Designing a minibinder against a Bacillaceae thioesterase

The target is a thioesterase from Bacillaceae: MEIKVRINETDMLGHINHASYFTYMEEARLDFLRGLGMDVKDENFMIVLASATCDFIQQGYFGQSLEVQTTVKKIGTTSFTLGNDILEKESNELIAQGEVTVVYFDKENQKPTPLPAELKEQLQAHISPHNETKSS

The starting minibinder is: GYERVEVLVKYRPAPDGEPGALVIELTVTRTRDGRERTATLAPEIVRSARELFETERANQDAAFAALGAL

Folding the sequences together gives this model.
């Protein structure tokens, strides 16, 4: 997923704010799930953030284009973990590397609930080679 | 890398058994130059699934504001 860095996402020196990286990971997560066929606009559907980490490798700058690559790191019963590699698009250099764990919530009962079978199958098809060597 | 930030979100049932209410607690950990610093924000009560969804971005912003104090 491509992101064009905007001026309001940077500090006075043109460096991307740390918080902006977490927004980029959130946008990539939603885009990835939509690409799996999930209706992220369904009012009965809720995925909530349980944890997020970002390792800042190099500075990013206003005016850069970033490529956010999403992989599935782990699949639990009610949760899954995504990895996000954030690269500067023209140089292909790694700028930041994050991990997010999200929980599938039942909106009616407001508690974690098992991943739908279709979602779990789609996530399995996108597992990183380091976590799963066969996903067919 | 030169810095790492971790945001942890804990969810638990609200006190007094209010239906549909959850307590959210955020913990932010910053690691820089081999030093780890942590801040836990004051817990907040969210009273609906809609409210929980709507506060996720605000909770991330609050965590990063607290990060500036570390």
């Amino acid at each position: 997923m491509e992101i064009k860095v905007r001026i309001n996402e940077t500090d006075m020196l043109g460096h991307i704010n740390h918080a902006s990286y977490f927004t980029y990971m959130e946008e990539a997560r939603l885009d990835f799930l939509r690409g799996l066929g999930m209706d992220v606009k369904d009012e009965n559907f809720m995925i909530v953030l349980a944890s997020a980490t970002c390792d800042f490798i190099q500075q990013g700058y206003f005016g850069q284009s970033l490529e956010v690559q999403t992989t599935v790191k782990k699949i639990g019963t009610t949760s899954f973990t995504l990895g996000n590699d954030i690269l500067e698009k023209e140089s292909n250099e790694l700028i930041a590397q994050g991990e997010v764990t999200v929980v599938y919530f039942d909106k009616e009962n407001q508690k974690p609930t098992p991943l739908p079978a279709e979602l779990k199958e789609q996530l399995q098809a996108h597992i990183s080679p380091h976590n799963e060597t066969k996903s067919s | 890398g030169y810095e790492r930030v971790e945001v942890l979100v804990k969810y638990r049932p609200a006190p007094d058994g209010e239906p549909g209410a959850l307590v959210i607690e955020l913990t932010v950990t910053r690691t820089r130059d081999g030093r780890e610093r942590t801040a836990t924000l004051a817990p907040e009560i969210v009273r609906s699934a809609r409210e929980l969804f709507e506060t996720e971005r605000a909770n991330q912003d609050a965590a990063f504001a607290a990060l500036g104090a570390l």

All structures and binding effects here are computed predictions, with no experimental measurement behind them.

Following L52F, in the binder's first helix, the complex shows greatly impaired predicted binding. The starting design therefore remains the incumbent, the best so far. Its L52 rests against target M46 and V48, whereas the phenylalanine variant has no reliable placement. A rigid ring may be too bulky for this hydrophobic patch.

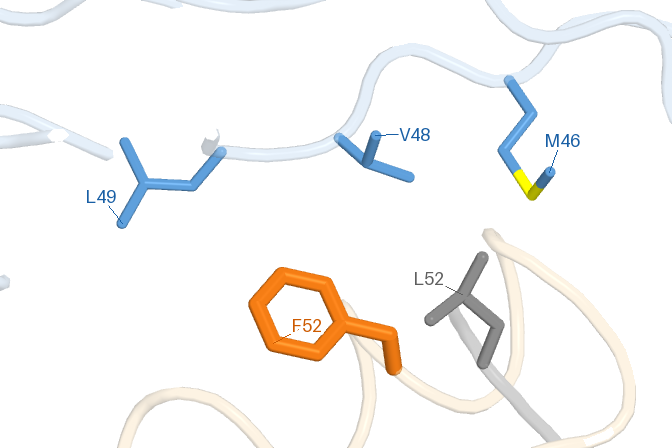
L52F is overlaid on the earlier pose by target M46, V48 and L49, with the old side chain gray, the new one orange and the target blue. In every panel, a dashed line is a polar contact in that particular model; the discussion ignores those that don't recur across predictions.

Next to the incumbent, the design with E3W in the first strand and Q60L in the first helix is predicted to bind far worse. Binder E3 lies against target H18 and F56 and shares a backbone hydrogen bond with F56, while Q60 only grazes target F22 and L49. Both changes replace polar groups with hydrophobic ones, but with no trustworthy pose, neither can be singled out.

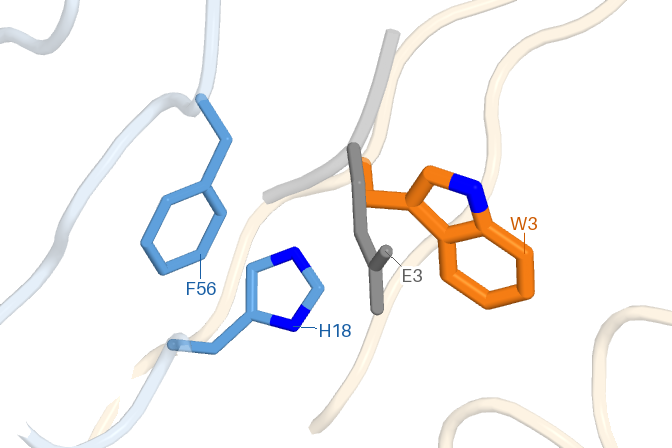
E3W is shown with target H18 and F56.

With S48P, in the loop before the first helix, predicted affinity sinks far below the incumbent's. Neither residue keeps contact with the target, yet the binder shifts. Its Y2 loses the backbone bond to target F56 and slides from F56 and I57 toward D55, while its F53 meets target M46 and F105. Proline restricts the backbone, which may explain effects so far away.

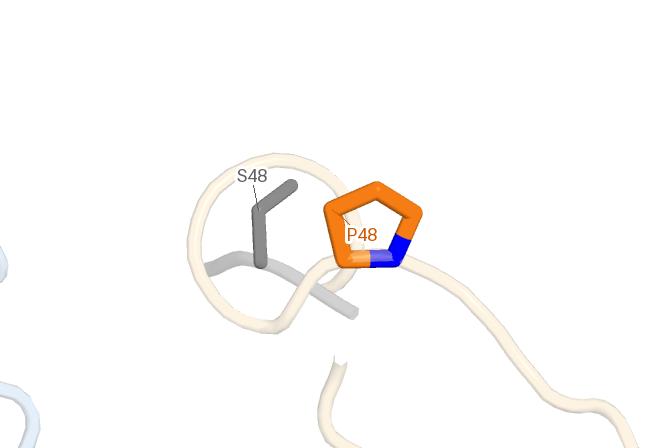
S48P is shown with the old binder overlaid on the new pose and no target residue near enough to draw.

Following Y2F, in the first strand, the binder is expected to bind much less tightly. Its Y2 pairs backbones with target F56, lies along F56, I57 and Q58, and hydrogen-bonds to Q59. Phenylalanine lacks only the hydroxyl, yet yields no dependable pose, suggesting that a polar tip suits this partly polar site.

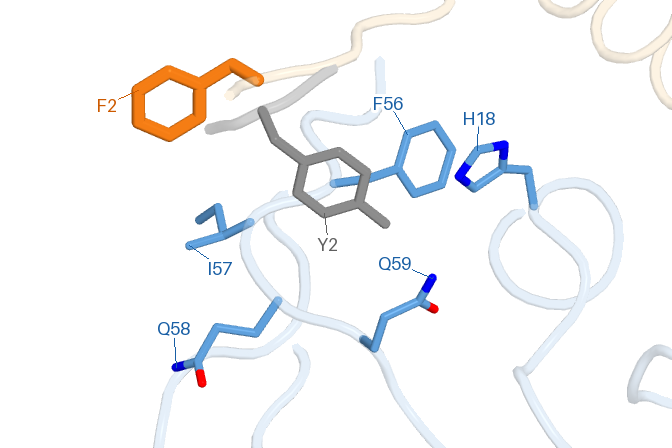
Y2F is shown with target H18 and F56 through Q59.

Following L22V in the second strand and R50K in the first helix, the complex shows impaired predicted binding. Valine keeps the leucine's contact with target F105 and adds Q110, binder Y2 gains a hydrogen bond to target H18, and position 50 makes no lasting contact as either residue. These contacts do not explain the decline.

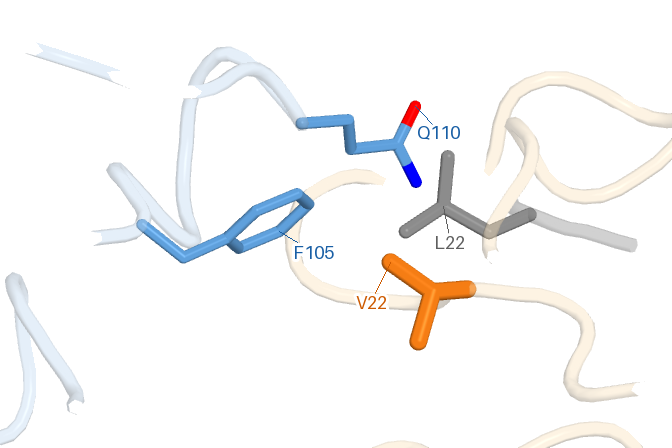
L22V is shown with target F105 and Q110.

Next to the incumbent, the L52V design is predicted to bind far worse. The shorter helix side chain gives up target M46 and V48 and only brushes L49. Since both a larger and a smaller hydrophobic residue fare badly, leucine's size and shape probably matter.

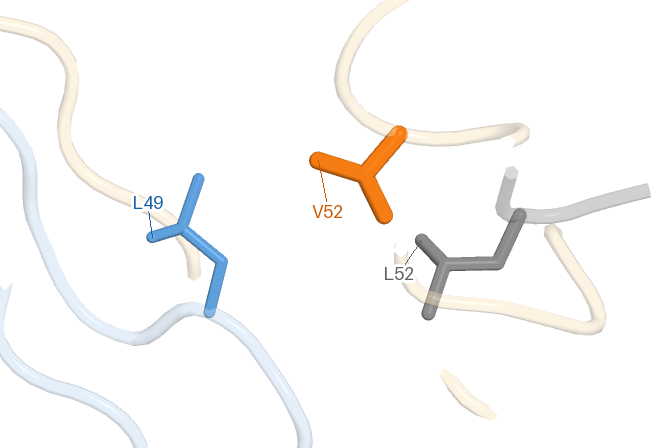
L52V is shown by target L49, with the old binder overlaid on the new pose.

With Y2T in the first strand and R57Y in the first helix, predicted affinity falls below the incumbent's. Threonine has a hydroxyl but little reach, and forfeits Y2's contacts. Binder Y57 still touches target E26 but, being neutral, cannot keep arginine's salt bridge to it. Binder L52 also leaves target V48. Any of these losses could contribute.

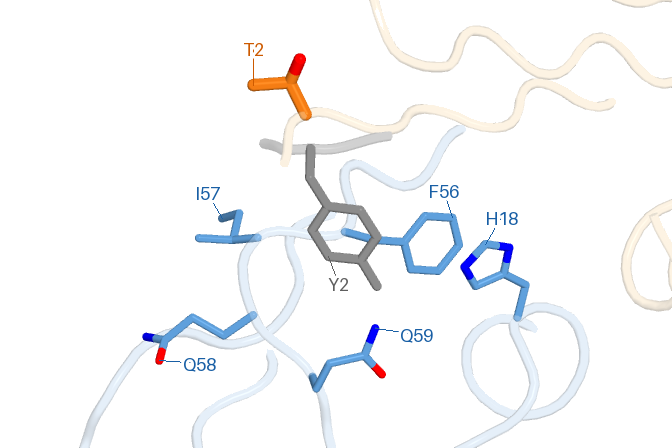
Y2T is shown with target H18 and F56 through Q59.

Following G1S at the N-terminus and E56I in the first helix, the binder is expected to bind much less tightly. Binder G1 only skims target D55, F56 and I57, while E56 leans on target L49 near the like-charged E26. Isoleucine might seem a good way to remove that repulsion, but no convincing pose emerges, and the cause stays unresolved.

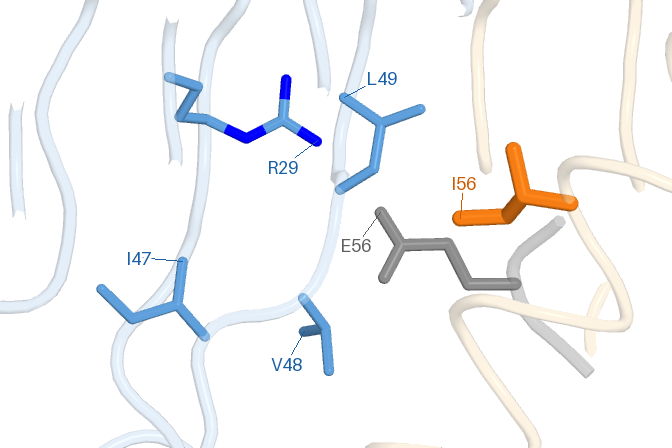
E56I is overlaid on the earlier pose by target R29, I47, V48 and L49.

Following E3D, the complex shows greatly impaired predicted binding, and its arrangement becomes uncertain. Aspartate keeps the charge but is a carbon shorter, so it may not reach across target H18 and F56 as glutamate does.

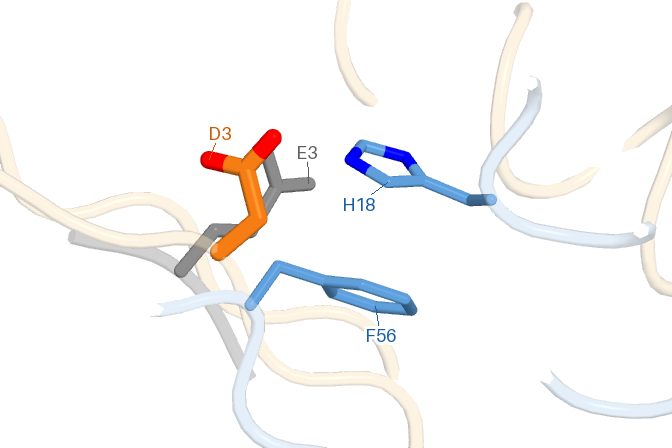
E3D is shown with target H18 and F56.

Next to the incumbent, the design with E3K and R4I, both in the first strand, is predicted to bind far worse. Lysine reverses the charge beside target H18, and isoleucine replaces the long, charged side chain lying on target T53. Without a credible pose, their effects cannot be separated.

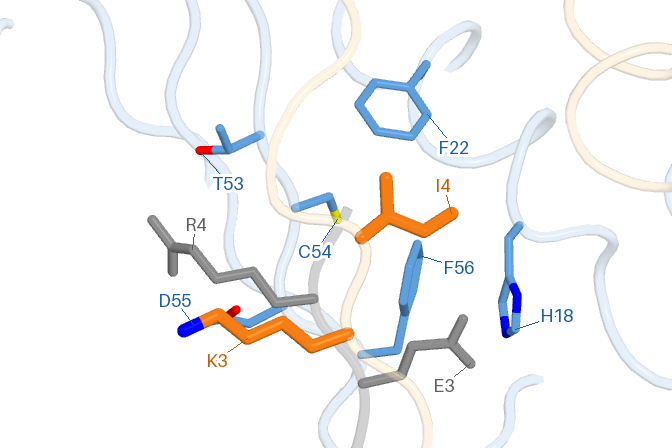
R4I and E3K are shown with target H18, F22 and T53 through F56.

With G1S at the N-terminus and F53E in the first helix, predicted affinity rises above the incumbent's, and this design takes its place. Serine hydrogen-bonds to target D55 and touches I57. Binder F53 had no stable contact, whereas E53 lies against target M46 and forms a salt bridge with K107. Binder L52 gains target F105 and binder E56 gains M46 and V48, although binder A49 leaves M46 and F64 leaves H18. Both new side chains find complementary partners, so neither earns sole credit.

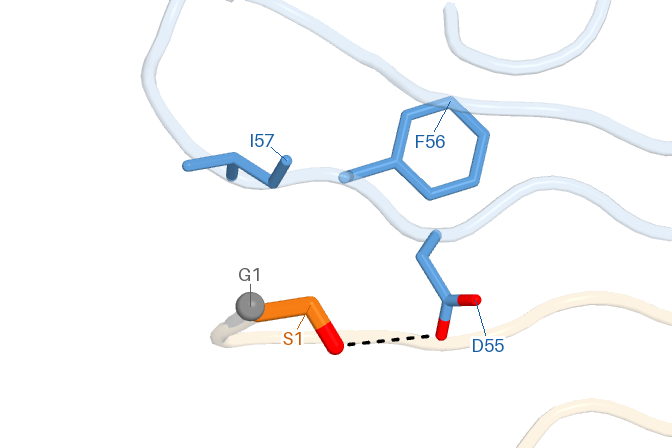
G1S is shown with target D55, F56 and I57.

Following E3F, the binder is expected to bind much less tightly than the new incumbent, and it finds no reliable pose. Here E3 hydrogen-bonds to target H18 as well as touching H18 and F56. A phenyl ring cannot supply that bond, which may contribute.

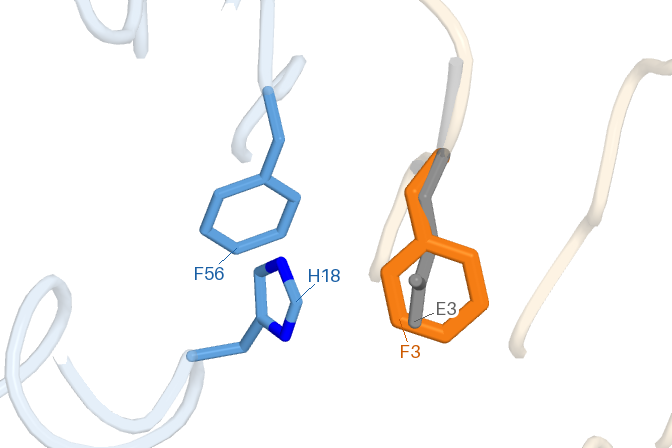
E3F is shown with target H18 and F56.

Following A69L, in the C-terminal loop, the complex shows improved predicted binding, and this design becomes the incumbent. Alanine made no lasting contact, but leucine settles against target H18 and forms a backbone hydrogen bond with A19. Its larger hydrophobic surface plausibly anchors the tail. Binder G20 also gains a backbone bond to target Q110, while binder S1, V9 and L52 lose contact with target I57, A50 and F105, respectively.

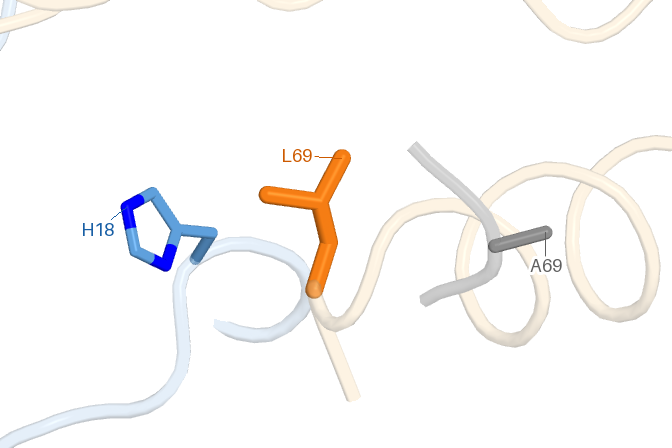
A69L is shown by target H18, with the old binder overlaid on the new pose.

Next to this incumbent, the E3F design is again predicted to bind far worse, with no settled pose. L69 evidently does not make up for replacing the glutamate that hydrogen-bonds to target H18.

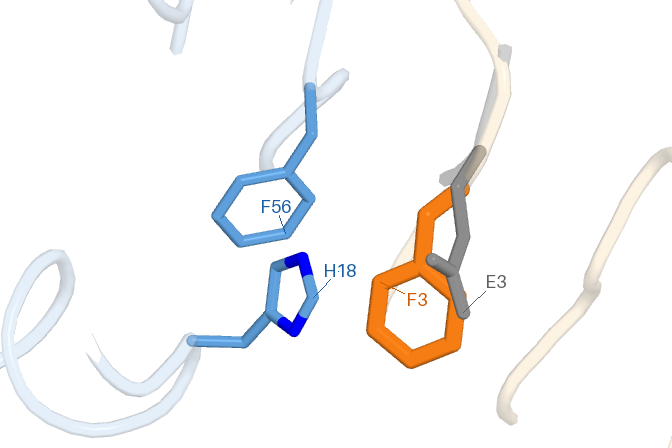
E3F is shown with target H18 and F56.

With E3F and the binder loop change G20R together, predicted affinity stays about level with the incumbent's, and neither change is kept. F3 loses the hydrogen bond to target H18 but retains contact with H18 and F56 and the backbone pairing. R20 keeps its backbone bond to target Q110 and reaches E108, and binder L52 regains target F105. Meanwhile, binder S1 loses its bond to target D55 and Y2 releases F56. G20R apparently offsets E3F, perhaps by steadying another part of the interface, so glutamate is not indispensable.

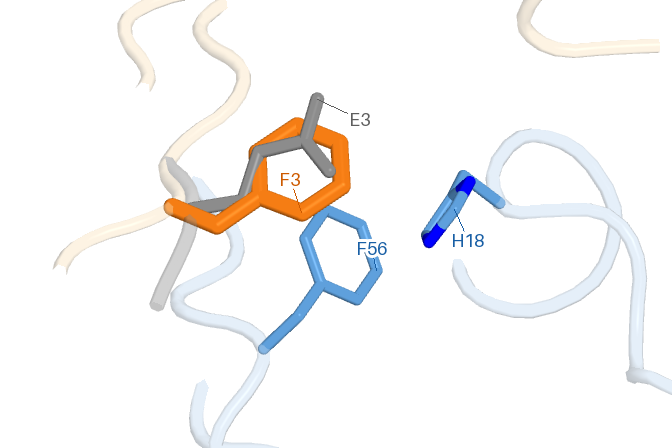
E3F is shown with target H18 and F56.

Following E3F with A49E in the first helix, the binder is expected to bind much less tightly. Its A49 touches target K107, so glutamate could in principle form a salt bridge, but no dependable pose appears. Since E3F alone does similar damage, this says little about A49E.

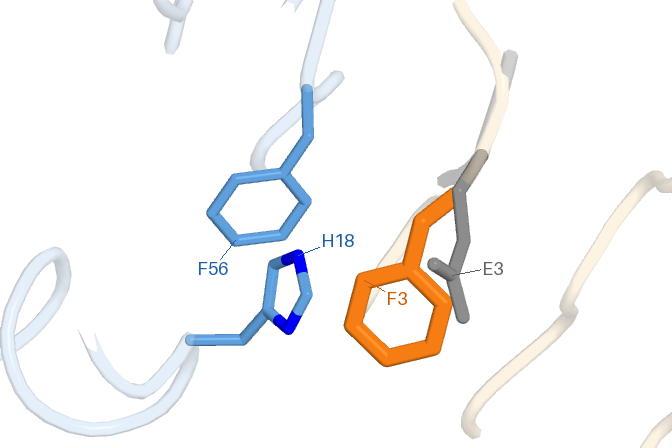
E3F is shown with target H18 and F56.

Following G20R alone, the complex shows essentially unchanged predicted binding, and the incumbent stands. Arginine preserves glycine's backbone bond to target Q110 and adds a salt bridge to E108. An exposed ion pair may only repay the cost of shedding water and ordering a long side chain.

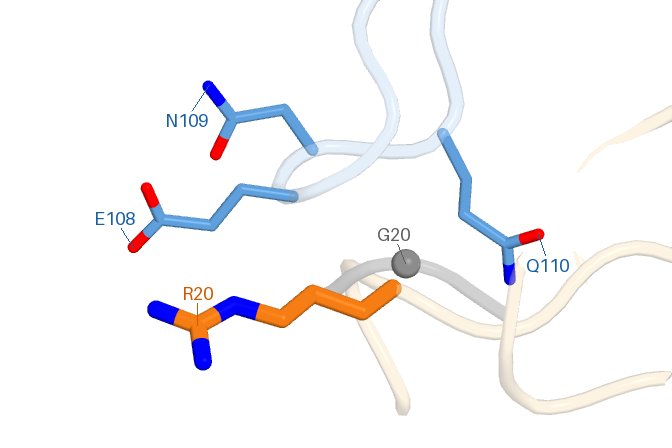
G20R is shown with target E108, N109 and Q110.

The best design carries G1S, F53E and A69L. It has a confidently modelled interface and is predicted to bind far better than the start: SYERVEVLVKYRPAPDGEPGALVIELTVTRTRDGRERTATLAPEIVRSARELEETERANQDAAFAALGLL

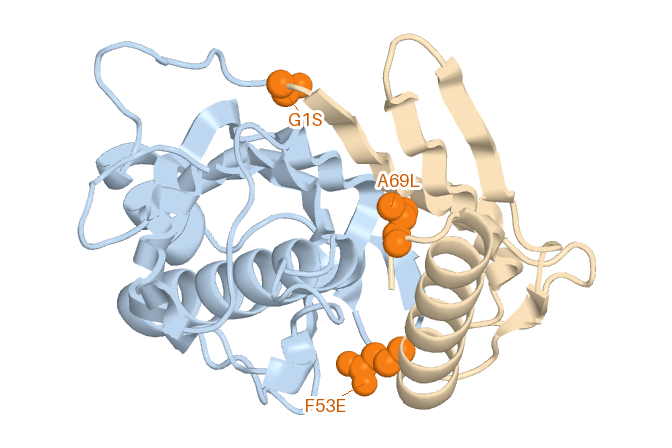
The final complex has the target in pale blue, the binder in pale orange and the changed side chains as orange spheres.

The predictions favor a binder whose first strand pairs backbones with the target from L49 to F56. Along it, they favor tyrosine at 2 beside target F56 to Q58, glutamate at 3 beside H18, and hydrophobic or aromatic side chains at 5, 7, 9 and 11 over target F22, V48 and L49. Binder L22 covers target F105, R57 complements the charge of target E26, and F64 and L69 cover target H18, A19 and F22. Leucine at 69 helps on its own, while serine at 1 near target D55 and glutamate at 53 near M46 and K107 are supported only as a pair.

The predictions argue against proline at 48, phenylalanine at 2, and replacing E3 without compensation. They also disfavor enlarging or shrinking L52, even though it is not among the final design's steady contacts. An added salt bridge to target E108 brings no predicted gain by itself.